The target is a YopX protein domain-containing protein from bacteria.

Target sequence: MNSFKQWFRLINNQKPVGFLKILDDNTQLFSKDNYAWSTQKITYEKAFHWSGIVDRNNYPLFENDIIALRLTSQPNPKKQYMIIFDETLQQFFLNDLNSDERLTLFAGKLPIINKQEITFIGVSI

Starting nanobody, numbered sequentially along the chain: QVQLVETGGGLVQPGGSLRLSCTASGFTISGDVLTWYRQAPGKQRELVAVISNKGDLTNYTDSVRGRFTISRDNTKNMVYLQMNSLKPEDTAVYYCNVYNSDSWGQGTQVTVSS

Folding the sequences together gives this model.
Amino acid sequence: MNSFKQWFRLINNQKPVGFLKILDDNTQLFSKDNYAWSTQKITYEKAFHWSGIVDRNNYPLFENDIIALRLTSQPNPKKQYMIIFDETLQQFFLNDLNSDERLTLFAGKLPIINKQEITFIGVSI
Amino acid sequence: QVQLVETGGGLVQPGGSLRLSCTASGFTISGDVLTWYRQAPGKQRELVAVISNKGDLTNYTDSVRGRFTISRDNTKNMVYLQMNSLKPEDTAVYYCNVYNSDSWGQGTQVTVSS
Repeated sequence: MNSFKQWFRLINNQKPVGFLKILDDNTQLFSKDNYAWSTQKITYEKAFHWSGIVDRNNYPLFENDIIALRLTSQPNPKKQYMIIFDETLQQFFLNDLNSDERLTLFAGKLPIINKQEITFIGVSI
Repeated sequence: QVQLVETGGGLVQPGGSLRLSCTASGFTISGDVLTWYRQAPGKQRELVAVISNKGDLTNYTDSVRGRFTISRDNTKNMVYLQMNSLKPEDTAVYYCNVYNSDSWGQGTQVTVSS
């Protein structure tokens, strides 16, 4: 039984270096690609929480990931957001990169953005 | 007095359309993320659609995507749910709400039946 309670993107020397899953029994599994998992540790300085959502290609999105949204119903250029994890509230937010606007990522179980419109841009480190 | 009032429900045949309205009074919705929920008999209330405070971000559950459209008019203090291609499984009481509020209106009944 390998359900997990936490999933992270790992950062070392200002670079993404892999991923960590913590299973319900506290077993730690590491991966470089989110596909092949093992107990062989990856050295890291920071761990960014999984946001609970995926992009249009079903790749997971994490805290500090930068995304672009293409809103087909609007003529405007795509907007870019950073996924923020607020440790105090234990909640995820979207932060508009060009304004002070900060939006809840979820309303209940429903993200406020449609995964089919999400393009992963990079990780803010 | 702060309240949200849902209107526009009714009886409609499968494949039909309805437009629900939600009117806010006692407060201004322009700063809020707004939602539509529904509750069928014997089931838990479920989120159906969400719209950001400016209306530029929307999302839907998979069961209604492509058929329902959430929108808002902040100048009229209203939020809407356009429901097209209605199915019997859409039968429920529909509620609008400010995200993360415990305060619910009476809702509006939508019944989809031949």

Nothing was tested at the bench, and all structures and binding effects here are a model's predictions.

The first step was L57I in the binder's CDR2, where leucine rested against target I113. Predicted binding went down relative to the starting design, which remained the incumbent. Isoleucine touched target L71 and I113, but binder D56 lost its salt bridge to target K79. Branching nearer the backbone may have disturbed the loop.

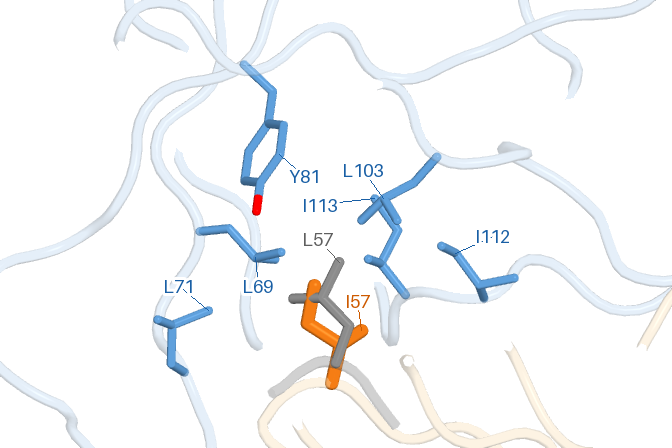
L57I near target L71 and I113, with the old side chain gray, the new one orange and target residues blue. Throughout, dashed lines are the polar contacts of just the one model drawn; the discussion ignores those that don't recur across predictions.

Next came T58G+Y99L. Binder T58 grazed target I112 and N114, while Y99, in CDR3, lay against target T104, F106 and A107 and hydrogen-bonded to the F106 backbone. Predicted affinity improved, making this the incumbent. L99 kept only A107, but G58 formed a backbone-to-backbone hydrogen bond with I112. Glycine perhaps allowed a closer approach, though neither replacement was tested alone.

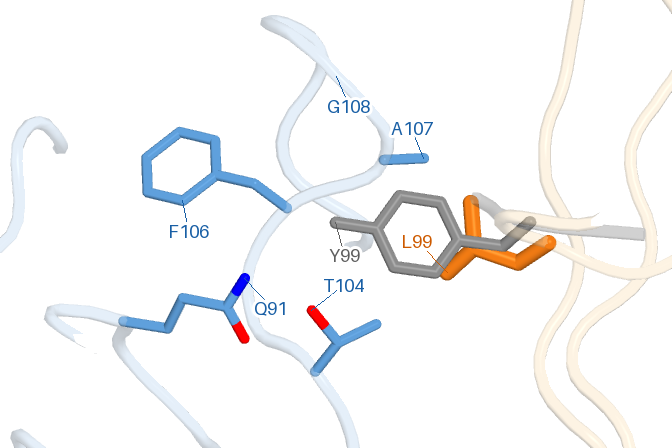
Y99L beside target T104, F106 and A107.

D56Y+L57I replaced the binder's salt-bridge partner for target K79 and a leucine now nestled among target L69, Y81, I112 and I113. The modelled complex appeared far less stable than the incumbent's. The binder shifted, Y56 met target L71, I57 found no lasting partner, and G58's backbone bond disappeared. Losing both charge pairing and hydrophobic packing probably outweighed the new contact.

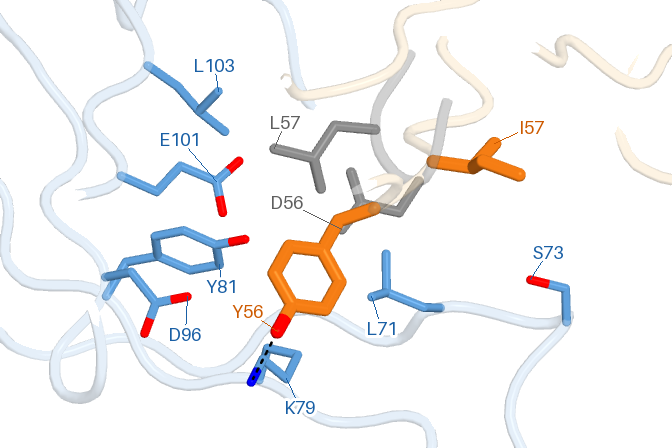
D56Y+L57I near target L71, K79 and Y81.

N59T altered a binder asparagine that touched target L110, I112, I113 and N114 and hydrogen-bonded to the P111 and I113 backbones. Taken on its own, it appeared to strongly disfavor binding in the model. No reliable placement emerged, suggesting that this pose depended on the amide's reach.

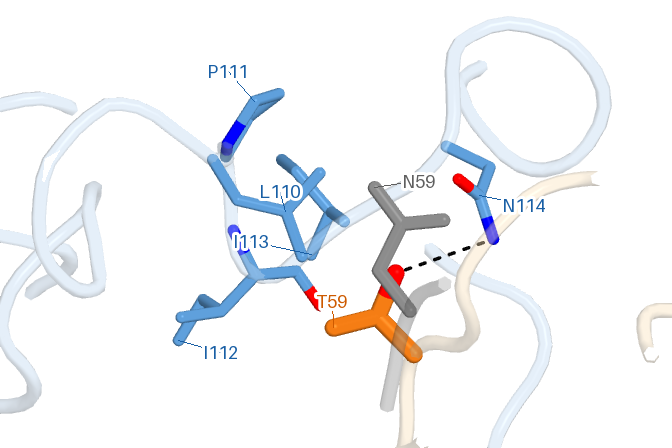
N59T beside target L110 through N114.

In K54I+L99Y, the outgoing binder lysine paired with target E101 but sat near the like-charged K79, and the outgoing leucine touched target A107. Binding was expected to be stronger than the incumbent's, and both replacements were kept. In a shifted pose, I54 settled among target L69, Y81, L103 and I113, Y99 regained T104, and binder S52 hydrogen-bonded to the target I112 backbone. Exchanging a charge for hydrophobic packing plausibly helped, although the restored tyrosine may have contributed.

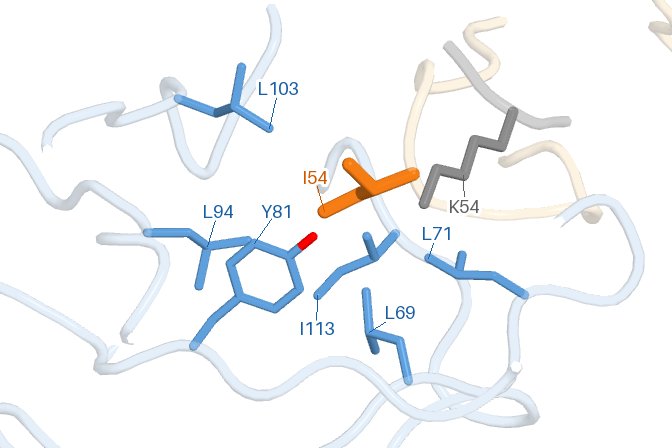
K54I near target L69, Y81, L103 and I113, with the old binder laid onto the new pose.

I51F enlarged a binder residue that only brushed target I112. The variant was predicted to bind about as well as the incumbent, which stayed. Phenylalanine made no persistent target contact, so this position probably contributed little directly.

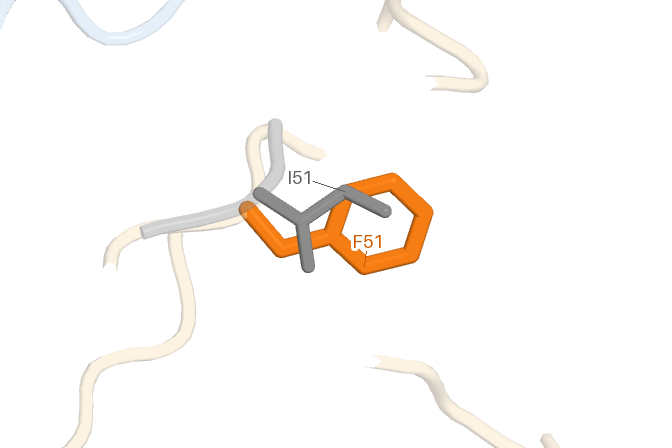
I51F, with no target residue close enough to be drawn.

The following step, N53K+I54M, changed binder N53, at the fringe of target L103, and I54, within the target's hydrophobic patch. Predicted binding fell sharply, and the model could not settle on a pose. The added charge or the more flexible methionine could have been responsible.

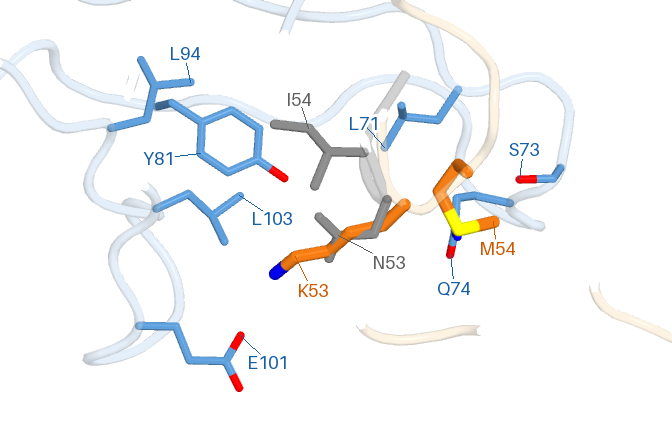
N53K+I54M laid onto the earlier pose, near target Y81, E101 and L103.

G58S+Y99N replaced the binder glycine, whose backbone now bonded to target N114, and the tyrosine lying on target T104 and A107. Computed affinity declined. S58 merely skimmed target I112, N99 kept only A107, and a shift in pose drew binder I54 away from target L69 and Y81. Either crowding at 58 or the missing ring might explain this.

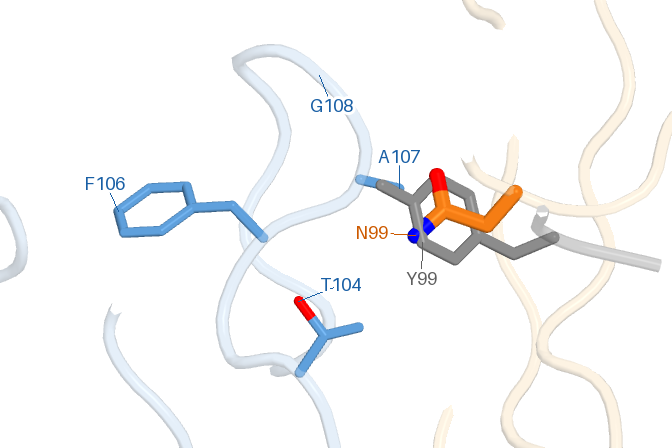
Y99N beside target T104 and A107.

V50A trimmed a CDR2 valine that contacted target A107, L110 and I112. The predicted complex appeared less stable than the incumbent's. Alanine scarcely reached A107 and L110, and binder S52 and N59 each lost a hydrogen bond to the target backbone. Valine's bulk seemed to support the surrounding contacts.

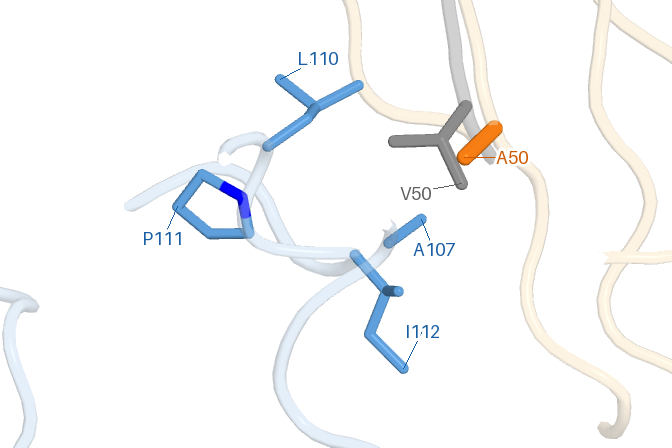
V50A facing target A107, L110 and I112.

Then came N59K, where the binder's amide hydrogen-bonded to target N114 and the P111 and I113 backbones. On its own, it was predicted to disfavor binding heavily. No dependable pose was found, perhaps because a long, charged side chain fitted poorly against this loop.

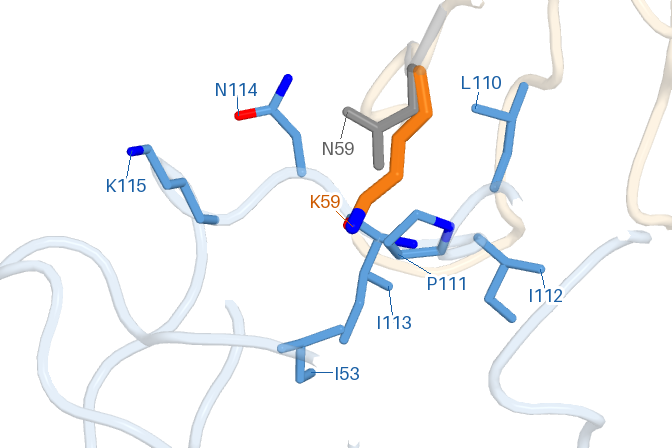
N59K laid onto the earlier pose, beside target P111, I113 and N114.

D56N+G58D moved a negative charge along the binder's CDR2. D56 had hydrogen-bonded to target T72 and, through its backbone, to the like-charged E117, while G58 bonded to target N114. Expected binding was much weaker than the incumbent's, with no trustworthy pose. Aspartate may have crowded position 58, but D56N could also have mattered.

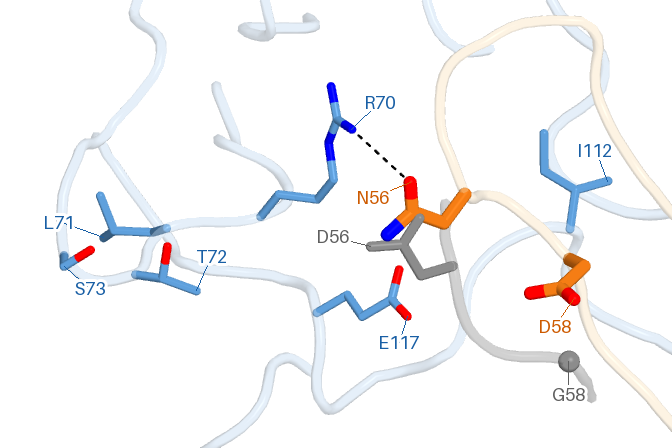
D56N+G58D near target T72, I112 and E117.

G55Y put a ring on a binder glycine that lightly touched target L71 and E117. The variant was predicted to bind far less avidly. Tyrosine only grazed target R70, while binder S52, I54 and D56 each lost a contact. The turn probably needed glycine's small size or backbone freedom.

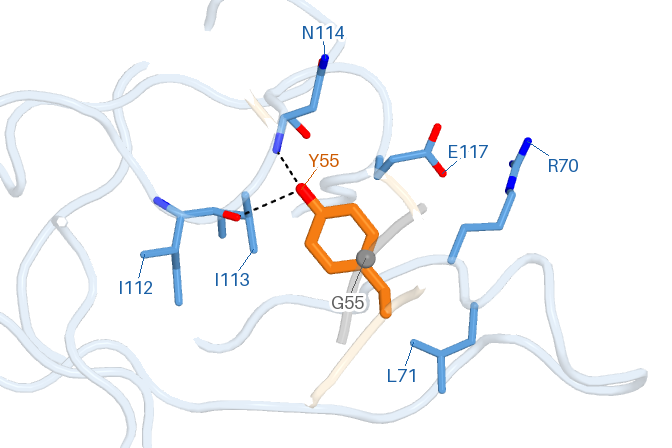
G55Y near target R70, L71 and E117.

L57P+Y99G removed two large binder side chains. L57 lay against target N114 and E117, with a backbone hydrogen bond to the latter, and Y99 covered target T104 and A107. Modelled binding dropped steeply. In an altered pose, P57 touched E117 without that bond, and G99 had no stable contact. Proline lacks a backbone NH and glycine offers little packing surface, so both may have hurt.

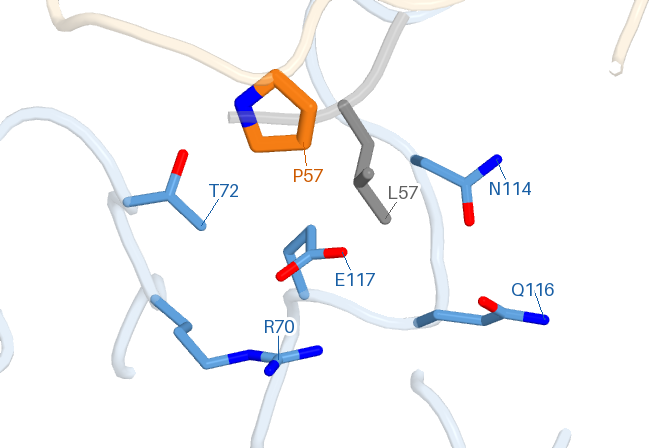
L57P beside target N114 and E117.

I54F introduced an aromatic ring where the binder's isoleucine met target L69, Y81, L103 and I113. Predicted affinity declined. Phenylalanine kept Y81 and L103 and reached target K79, but lost L69 and I113. The patch apparently cared about shape as well as hydrophobicity.

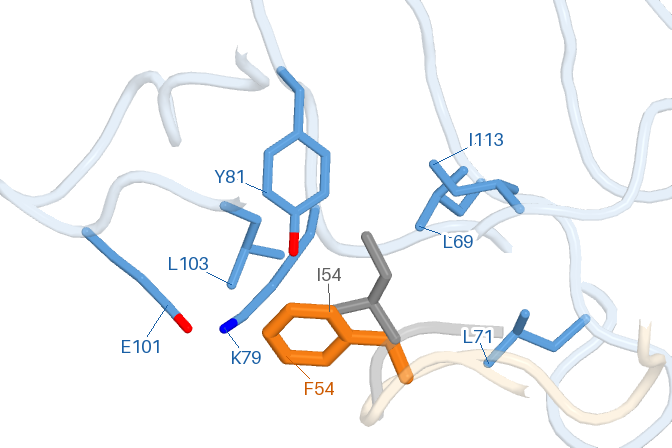
I54F among target L69, K79, Y81, L103 and I113.

N59T was then tried on the binder carrying I54 and Y99, where asparagine bonded to target N114 and the P111 and I113 backbones. The modelled complex appeared more stable, and the variant became the incumbent. Threonine retained the P111 bond and fitted against P111 and N114. This replacement had fared badly earlier, so the intervening shift in pose may have made a shorter side chain suitable.

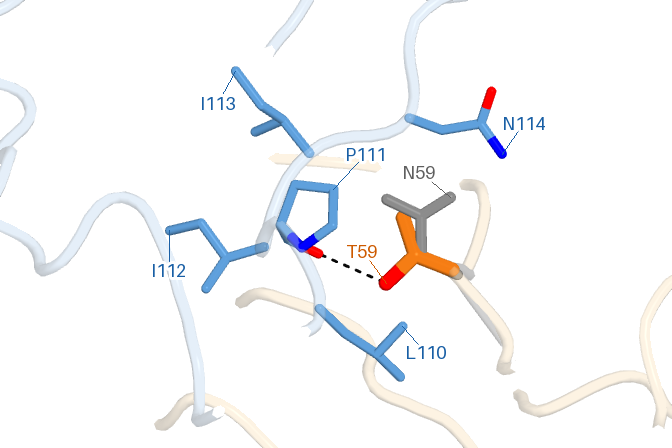
N59T beside target P111, I113 and N114.

D56Y+L57H changed binder D56, which touched target L71 and hydrogen-bonded to S73, and L57, which rested on target N114 and E117. Together they were predicted to disfavor binding. Histidine preserved leucine's contacts, whereas tyrosine kept only a backbone bond to E117. Losing the S73 bonds was a plausible cause, though it was not isolated.

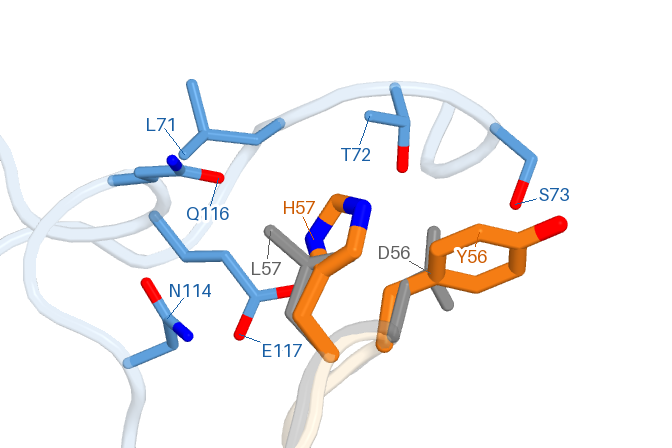
D56Y+L57H near target S73, N114 and E117.

G58N+T59L enlarged the binder residues bonded to target N114 and the P111 backbone, respectively. Binding was expected to be much weaker than the incumbent's, and no credible pose emerged. Leucine cannot supply threonine's side-chain hydrogen bond, and asparagine may have needed more room than position 58 offered.

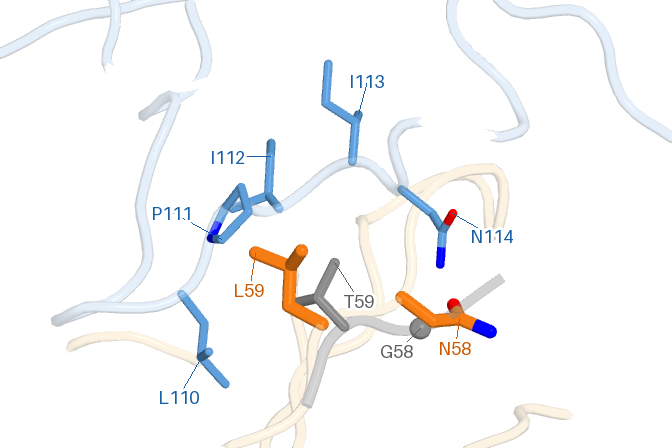
G58N+T59L laid onto the earlier pose, along target P111 through N114.

The best design overall carried K54I+T58G+N59T, with Y99 restored. It was predicted to bind far better than the starting nanobody, through a confidently modelled interface.

Final sequence: QVQLVETGGGLVQPGGSLRLSCTASGFTISGDVLTWYRQAPGKQRELVAVISNIGDLGTYTDSVRGRFTISRDNTKNMVYLQMNSLKPEDTAVYYCNVYNSDSWGQGTQVTVSS

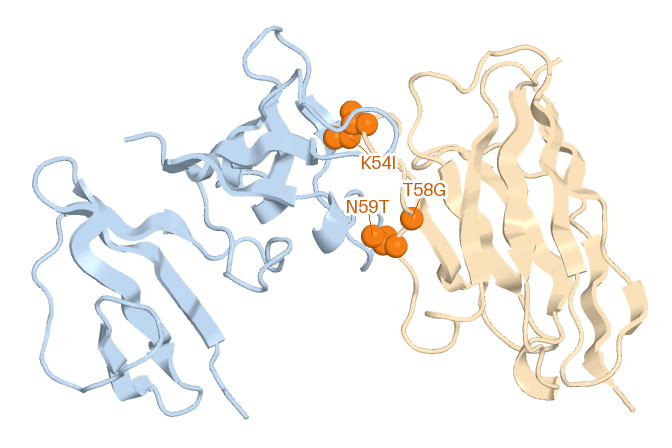
The final complex, with the target pale blue, the binder pale orange and side chains differing from the start as orange spheres.

Against this target, the predictions favor an interface carried mainly by CDR2. Binder position 54 suits isoleucine, which fits the patch of target L69, Y81, L103 and I113. Position 50 needs valine's bulk against target A107, L110 and I112, with binder V33, L47 and T61 adding nearby packing and Y99 covering target T104 and A107. Polar contacts complete the fit: binder S52 bonds to the target I112 backbone, D56 to target S73, and the backbones of L57 and G58 to target E117 and N114. Position 59 favors a compact hydrogen-bond donor toward target P111, threonine in the final pose and asparagine in the earlier one.

The predictions argue against phenylalanine at binder 54, alanine at 50, tyrosine at 55 and lysine at 59, and against isoleucine at 57 in the starting pose. They also favor keeping D56 and G58, though that evidence comes only from paired replacements.